The target is the pollen allergen Lol p 3 from Lolium perenne.

Target sequence: TKVDLTVEKGSDAKTLVLNIKYTRPGDTLAEVELRQHGSEEWEPMTKKGNLWEVKSAKPLTGPMNFRFLSKGGMKNVFDEVIPTAFTVGKTYTPEYN

Starting antibody Fv, with heavy (H:) and light (L:) chains each numbered sequentially: VH: QVQLQESGPGLVKPSETLSLTCTVSGFSDSSRIWHWVRQAPGKGLEWLGVILSGNITHYNTPFTSRLTISVDTSKNQFSLKLSSVTAADTAVYYCARYYSFVLEHWGQGTLVTVSS VL: EIVLTQSPDFQSVTPKEKVTITCRASQSVDLYYHWYQQKPDQSPKLLIKHASTRMSGIPSRFSGSGSGTDFTLTINSLEAEDAATYYCQQDFGFPQTFGQGTKLEIK

Structure prediction before any mutation:
């Protein structure tokens, strides 16, 4: 088990709000970025309290990829985690460790 | 948009503590990961360390006993203290912002000379 | 510690010629390596991030390639303004490290 991404209230076609459960003991996330389907650019998410948020001028296109930097220096990339038609309240779990 | 500016004394006596401050402006609520890098005259770049949120630090091995990096979020400043300096610590000191998984924004650098 | 070794240390180059600078890492750094340009009395300037992504405003004559341990910065048609020292850098892990630098001069 590596990460669980739960889509939270406030998410819509242009906004993604995530509660991210990171399962490495004694470590927490420092950076979270997503990359939309068809894009070559990674977009940083802003930490708001315990949540991670991104707002876009255009509707977000999935399946979305995510990359993480931990405070311990760990880097991970997970492909195709969240679809365009995501469900608020649903938890998405990447299959890779 | 993000600008970083180093400040502090340009001359420090041997055995004393070198102390620098980096002031950040144009900053939004995005990632706050701050690095220090130095460059001795005529030499290459040397990474000193980083401070991440929650005051988590990582220092380059030669400096673990002498280096302290800290942050004052109320002043948008972060600091470097290097104790017990010698002439070998004479260098231009840069602060830098880690953003989008790379050191993207750098200060202009400040020369610190260690001399009697 | 991951050691980065650049080649050459110094090169005098005629304008319009192609320049190749290499960087070898002592272990794989995946795509977590970058190229910087530094002119005298200036801060390093990020040219290429993550192996091959050119930063906005960087001329297309600059390109990066490679993966793992062997990386190349190419300047396809050297301009006089490209005279500078070039550094590779890895941030795959802590401590971050830089290559020793490659100084380019114009003949």
């Amino acid at each position: 088990t590596k990460v669980d991404l739960t889509v939270e209230k406030g998410s819509d076609a242009k906004t993604l709000v995530l509660n991210i459960k990171y399962t490495r003991p004694g470590d927490t996330l420092a950076e979270v970025e997503l990359r939309q389907h068809g894009s070559e650019e990674w977009e940083p998410m802003t930490k708001k309290g315990n949540l991670w948020e991104v707002k876009s001028a255009k509707p977000l296109t999935g399946p979305m990829n995510f990359r993480f930097l931990s405070k311990g220096g760990m880097k991970n990339v997970f492909d195709e985690v969240i679809p365009t038609a995501f469900t608020v309240g649903k938890t998405y779990t990447p299959e890779y460790n | 948009q993000v600008q970083l500016q180093e400040s502090g004394p340009g001359l420090v006596k041997p055995s004393e503590t070198l102390s620098l401050t980096c002031t950040v402006s144009g900053f939004s609520d995005s990632s706050r990961i701050w690095h220090w890098v130095r460059q001795a005259p005529g030499k290459g770049l040397e990474w000193l360390g980083v401070i991440l949120s929650g005051n988590i630090t990582h220092y380059n091995t030669p400096f673990t006993s002498r280096l302290t990096i800290s942050v004052d979020t109320s002043k948008n400043q972060f600091s470097l203290k290097l104790s017990s300096v010698t002439a070998a610590d004479t260098a231009v000191y840069y602060c830098a912002r880690y953003y989008s998984f790379v050191l993207e924004h750098w200060g202009q650098g400040t020369l610190v000379t260690v001399s009697s | 510690e991951i050691v980065l070794t650049q080649s050459p240390d110094f090169q005098s180059v005629t304008p319009k010629e192609k320049v190749t600078i290499t960087c070898r890492a002592s272990q794989s750094v995946d795509l977590y390596y970058h190229w910087y340009q530094q002119k005298p009395d200036q801060s390093p300037k990020l040219l290429i991030k993550h192996a091959s992504t050119r930063m906005s405003g960087i001329p297309s004559r600059f390109s990066g390639s490679g993966s793992g341990t062997d990386f190349t910065l190419t300047i396809n048609s050297l301009e006089a303004e490209d005279a500078a020292t070039y550094y590779c850098q890895q941030d795959f892990g802590f401590p971050q490290t830089f290559g020793q630098g490659t100084k380019l001069e114009i003949k």

All structures and binding outcomes here are computational predictions, and none has been measured.

Problem: The starting Fv is the first working design. A variant changes S to H at position H:100 in CDR-H3 and H to Y at L:50 in CDR-L2. Both original residues graze target R67, and the serine also grazes E33. Would it lose grip?

Solution: Yes, its grip is predicted to loosen, and both mutations are dropped. No reliable pose emerges, though larger rings may crowd this spot.

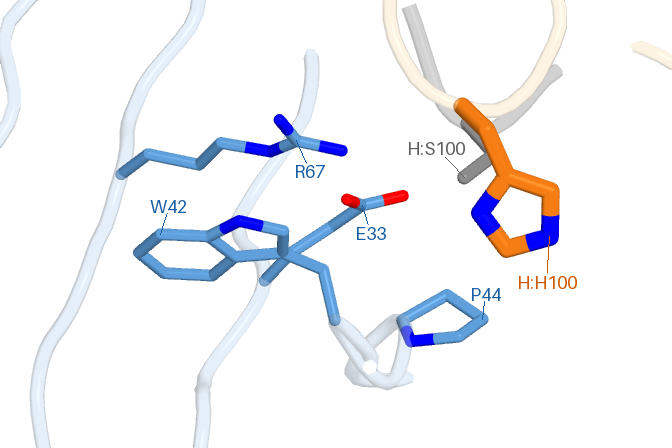
S to H at H:100 near target E33, W42, P44 and R67, with the old side chain gray, the new one orange and the target's residues blue. Throughout, dashed lines are the polar contacts of just the one model drawn; some don't hold up in repeat predictions, and the text doesn't count them.

Problem: Take D to Y at H:29 in CDR-H1 and Y to Q at L:32 in CDR-L1. The aspartate has no stable target contact, while L:Y32 rests against target K75. Does this variant at least match the working design?

Solution: No, its predicted binding falls far short, and it is set aside. Its placement is uncertain. Losing the ring beside the lysine may matter, but either mutation could be responsible.

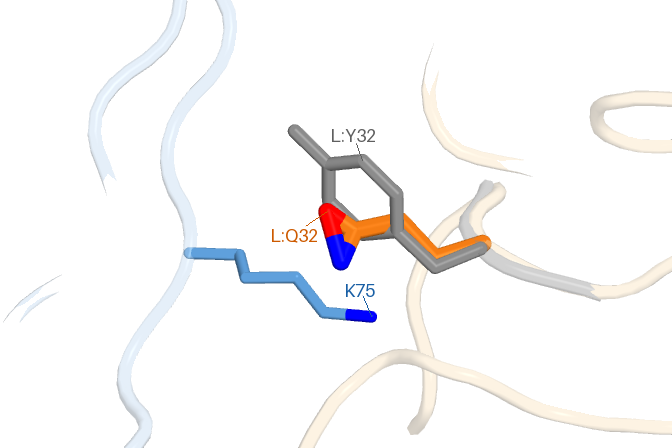
Y to Q at L:32 near target K75, with the old binder overlaid on the new pose.

Problem: Consider F to D at H:101 in CDR-H3 and D to L at L:91 in CDR-L3. H:F101 covers target strand residues E33, R67, F68, L69 and K75, and L:D91 makes a backbone hydrogen bond to K75. Does binding go down?

Solution: No, it is predicted to stay about level, and the working design stands. H:D101 forms a salt bridge with target R67, and L:L91 keeps the backbone bond. The pose shifts: H:L52 and H:S53 gain contacts while H:S31, H:Y98 and L:Y32 lose some, so the exchanges may cancel.

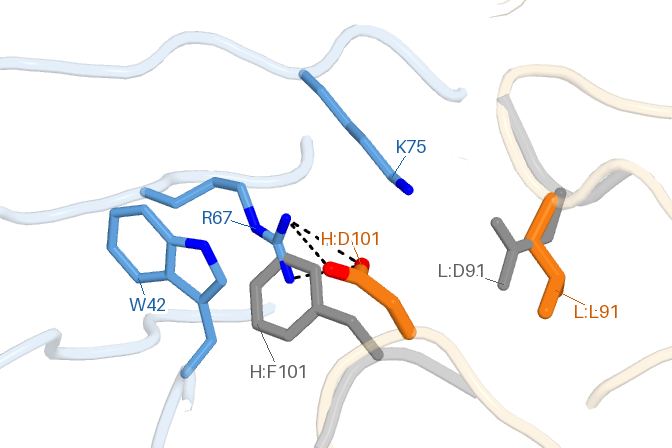
F to D at H:101 and D to L at L:91 near target W42, R67 and K75, with the old binder overlaid on the new pose.

Problem: H:L52 in CDR-H2 only brushes target A30 and K71. Would L to Q at H:52 hurt binding?

Solution: Yes, it is predicted to hurt badly, so leucine stays. No dependable pose shows why, but a hydrophobic side chain may help support this loop.

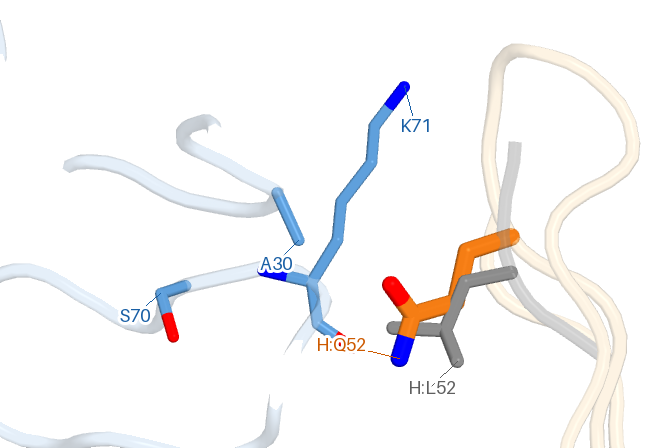
L to Q at H:52 near target A30, S70 and K71.

Problem: H:S31 in CDR-H1 lies against target E31 and hydrogen bonds to it. Would S to L at H:31 raise or lower binding?

Solution: Lower it, by prediction, and the mutation is discarded. The new contacts are unresolved, but leucine's side chain cannot donate a hydrogen bond, which probably makes it a poorer partner for glutamate.

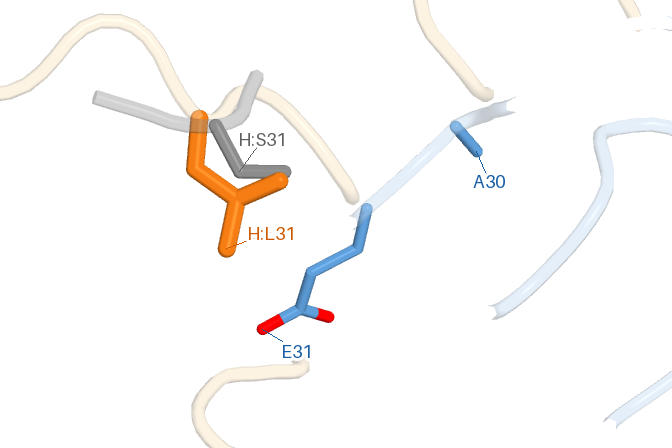
S to L at H:31 near target A30 and E31.

Problem: A variant combines I to L at H:33 in CDR-H1 with Y to I at L:32. The original residues press on target E31 and K75, respectively. Would its grip loosen?

Solution: Yes, the predicted grip loosens greatly, and neither mutation is kept. The complex cannot be modelled with confidence. Both replacements are hydrophobic, which suggests that shape or the tyrosine hydroxyl matters, though their effects cannot be separated.

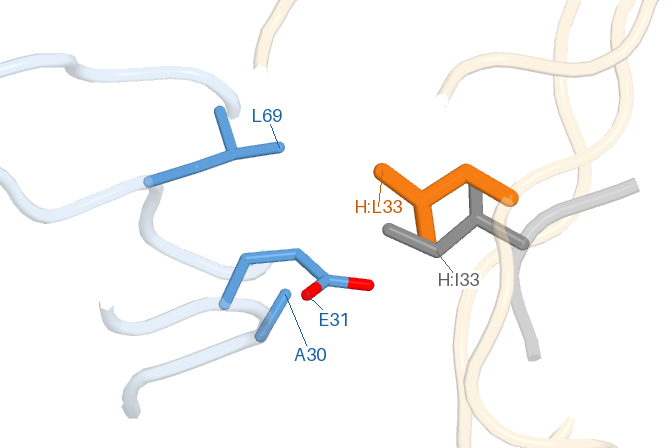
I to L at H:33 near target A30, E31 and L69.

Problem: H:Y99 in CDR-H3 sits against P44 in a target loop. Is a variant with Y to V at H:99 at least as good as the working design?

Solution: No, it is expected to bind far less well, so tyrosine stays. No trustworthy pose results. Aromatic rings stack well on proline, and valine may be too short to reach it.

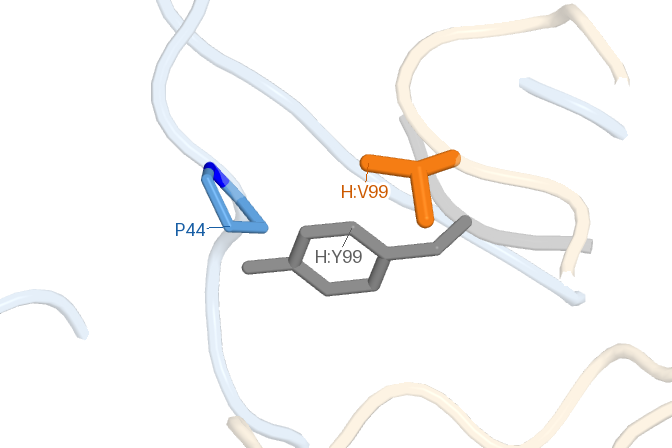
Y to V at H:99 near target P44.

Problem: H:W34 in CDR-H1 makes no lasting contact with the target. After W to M at H:34, does binding go down?

Solution: Yes, predicted binding drops steeply, and tryptophan is retained. The pose is uncertain and contacts do not explain the loss. This position usually faces into the antibody domain, so the large ring may brace the loop.

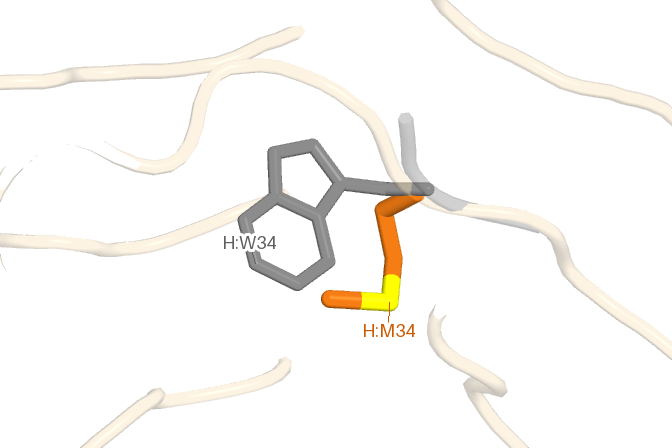
W to M at H:34, with the old binder overlaid on the new pose and no target residue close enough to draw.

Problem: Pair S to W at H:53 in CDR-H2 with Y to L at L:32. The serine makes a backbone hydrogen bond to target loop residue K71, and the tyrosine leans on target K75. Would this hurt?

Solution: Yes, it is predicted to hurt severely, and the pair is dropped. With no settled pose, the cause is open: tryptophan may be too bulky, leucine may be a poor substitute for the ring, or both.

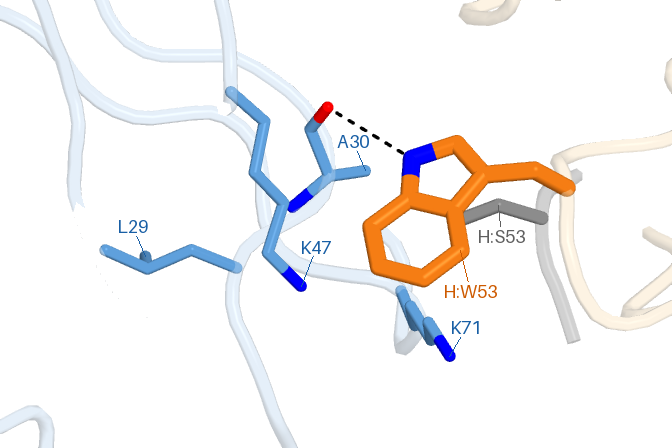
S to W at H:53 near target L29, A30, K47 and K71.

Problem: Try F to M at H:101 with F to L at L:94 in CDR-L3. H:F101 covers the target strands around R67 and L69, while L:F94 meets target loop residue G73. Would binding rise or fall?

Solution: It is expected to fall sharply, leaving the working design unchanged. The variant has no convincing placement. Two aromatic contacts change at once, and this result alone cannot say which matters.

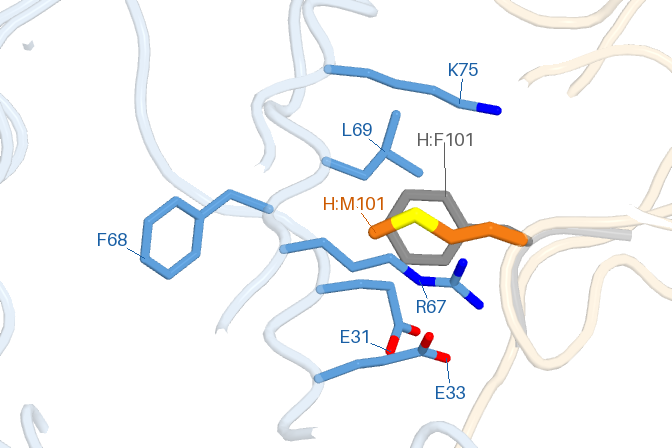
F to M at H:101 near target E31, E33, R67, F68, L69 and K75.

Problem: A variant carries S to N at H:31 and S to D at H:53. The first serine hydrogen bonds to target E31, and the second makes a backbone bond to target K71. Would it lose grip?

Solution: No, its grip is predicted to tighten, and both mutations enter the working design. H:N31 keeps a hydrogen bond to E31. H:D53 lies against K71 and forms a salt bridge with it, and H:L52 closes on that lysine too. Charge pairing plausibly helps, although neither mutation is tested alone.

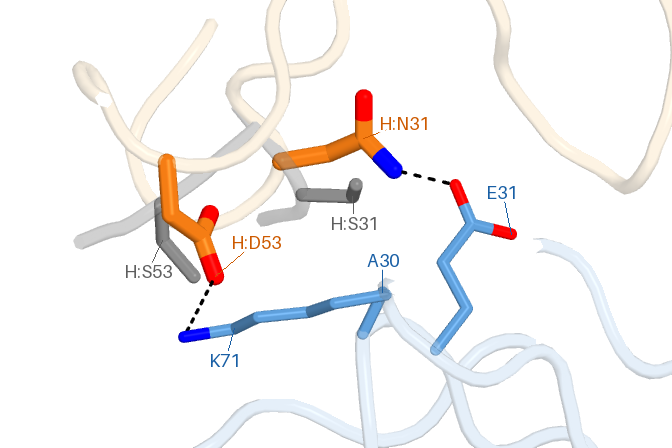
S to N at H:31 and S to D at H:53 near target A30, E31 and K71.

Problem: Take Y to F at H:99, which touches target P44, and F to M at H:101, over the target strands. Does this variant at least equal the updated working design?

Solution: Yes, it roughly matches it in predicted binding, but is not adopted. H:F99 still meets P44, suggesting that the hydroxyl is dispensable. H:M101 covers target R67, F68, L69 and K75, apparently replacing much of the ring's packing. It and H:S100 gain backbone hydrogen bonds to target E31, and L:D91 gains a salt bridge to K75, without a clear net benefit.

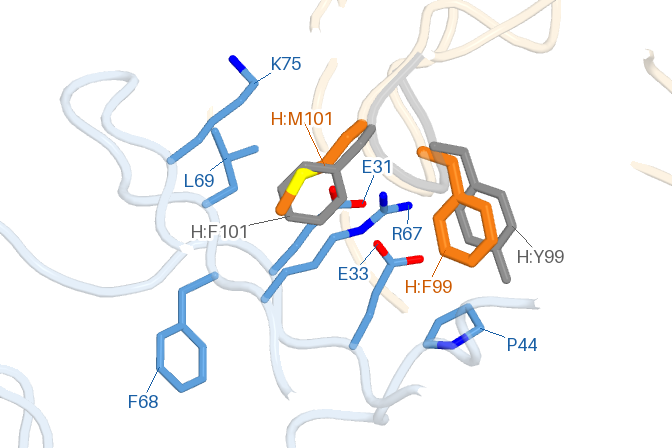
Y to F at H:99 and F to M at H:101 near target E31, P44, R67, L69 and K75.

Problem: L:F92 in CDR-L3 only skims target G73 and K75. After F to D at L:92, does binding go down?

Solution: No, predicted binding goes up slightly, and the mutation joins the working design. L:D92 itself still makes little contact, but neighbouring L:D91 gains a salt bridge to K75. Extra negative charge near the lysine may favor that pairing.

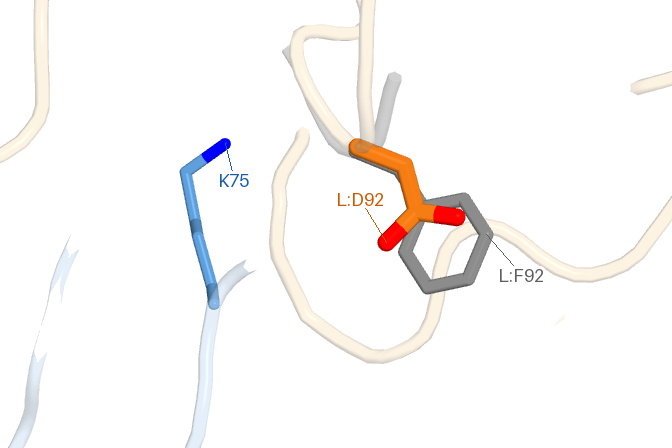
F to D at L:92 near target K75.

Problem: Consider F to L at both H:101 and L:94. H:F101 spans target E33, R67, F68, L69 and K75, and L:F94 now lies across target G72 and G73. Would these mutations hurt?

Solution: Yes, they are predicted to hurt, and neither is kept. H:L101 holds only R67 and K75, and L:L94 hardly reaches the glycines. The salt bridges from H:D53 and L:D91 disappear, although H:D53 gains a backbone bond to target K71 and H:N31 meets target W52. The leucines probably cover too little surface at one or both sites.

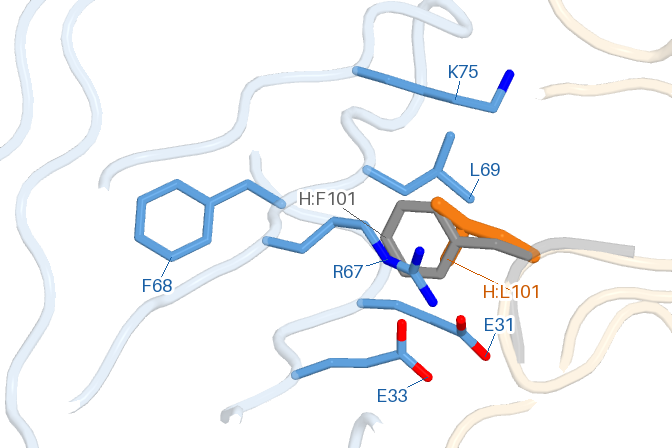
F to L at H:101 near target E33, R67, F68, L69 and K75.

Problem: Combine I to Q at H:33 with D to Q at L:91. The isoleucine rests on target E31, and the aspartate holds target K75 by a backbone hydrogen bond and a salt bridge. Would this raise or lower binding?

Solution: It is expected to lower it greatly, and the variant, which finds no reliable pose, is discarded. Glutamine removes the charge at L:91, yet an earlier variant with leucine there holds level. That casts some suspicion on H:33, without isolating it.

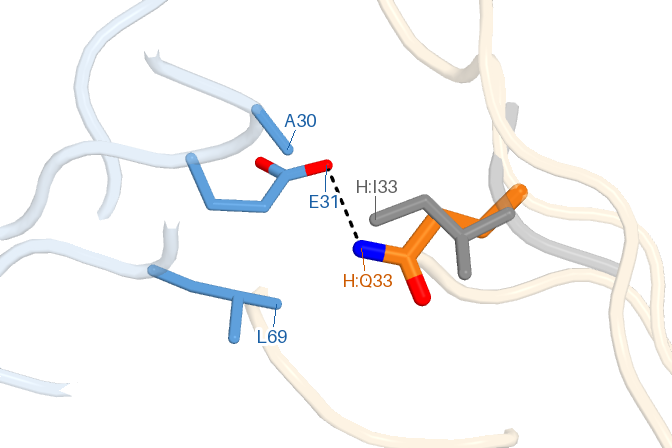
I to Q at H:33 near target A30, E31 and L69.

Problem: A variant pairs F to M at H:101, over the target strands, with F to Y at L:94, against target G72 and G73. Would it lose grip?

Solution: No, its predicted grip tightens, and both mutations are kept. H:M101 contacts target E33, R67, L69 and K75, and L:Y94 stays on both glycines. H:D53 trades its salt bridge and packing with target K71 for a backbone hydrogen bond, and H:S100 loses a hydrogen bond to E33, so contacts do not readily explain the gain. Across differing backgrounds, H:M101 fares badly with leucine at L:94, evenly with phenylalanine and well with tyrosine. This suggests that the exposed backbone of the glycines prefers a flat ring.

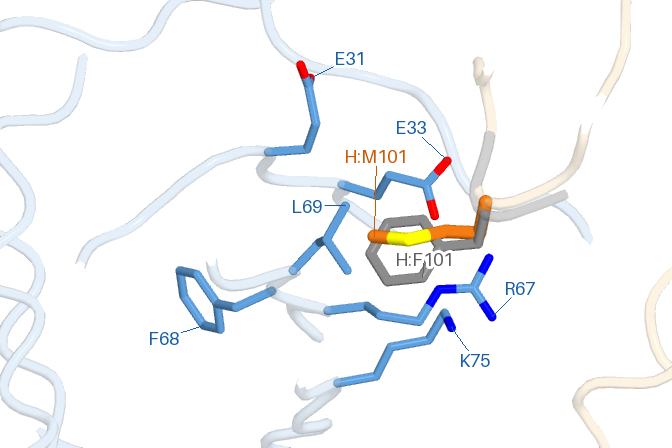
F to M at H:101 near target E33, R67, F68, L69 and K75.

This working design is the best overall and is predicted to bind far better than the start. It carries S to N at H:31, S to D at H:53, F to M at H:101, F to D at L:92 and F to Y at L:94.

Final sequence: VH: QVQLQESGPGLVKPSETLSLTCTVSGFSDSNRIWHWVRQAPGKGLEWLGVILDGNITHYNTPFTSRLTISVDTSKNQFSLKLSSVTAADTAVYYCARYYSMVLEHWGQGTLVTVSS VL: EIVLTQSPDFQSVTPKEKVTITCRASQSVDLYYHWYQQKPDQSPKLLIKHASTRMSGIPSRFSGSGSGTDFTLTINSLEAEDAATYYCQQDDGYPQTFGQGTKLEIK

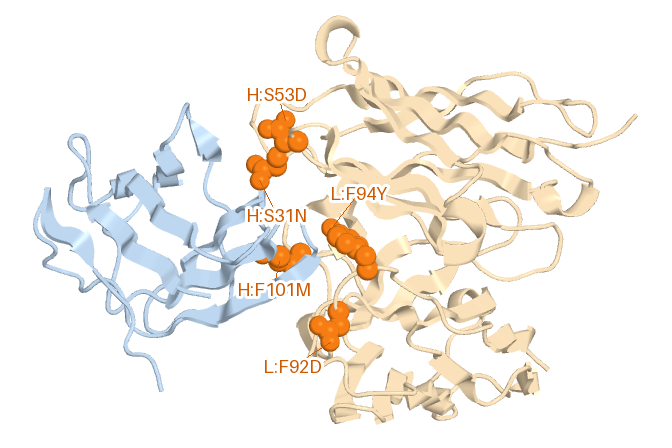
The whole final complex, with the target pale blue, the binder pale orange and side chains that differ from the start as orange spheres.

On the target's strands, the predictions favor methionine or phenylalanine at H:101 across E33, R67, L69 and K75, with H:Y98 alongside. Target E31 suits a hydrogen-bonding side chain at H:31 and isoleucine at H:33. Target K75 suits tyrosine at L:32 and acidic residues at L:91 and L:92.

On the target's loops, they favor aromatic rings at H:99 against P44 and at L:94 against G72 and G73. Target K71 is held by hydrophobic H:L52 and H:I56, a hydrogen bond from H:H58 to its backbone, and a small polar or acidic residue at H:53, whose salt bridge appears optional.

The predictions argue against leucine at H:31, methionine in place of H:W34, glutamine at H:52 and valine at H:99. Less firmly, because the mutations come in pairs, they also disfavor replacing H:I33 or L:Y32, placing leucine at L:94, and adding bulk at H:53, H:100 or L:50.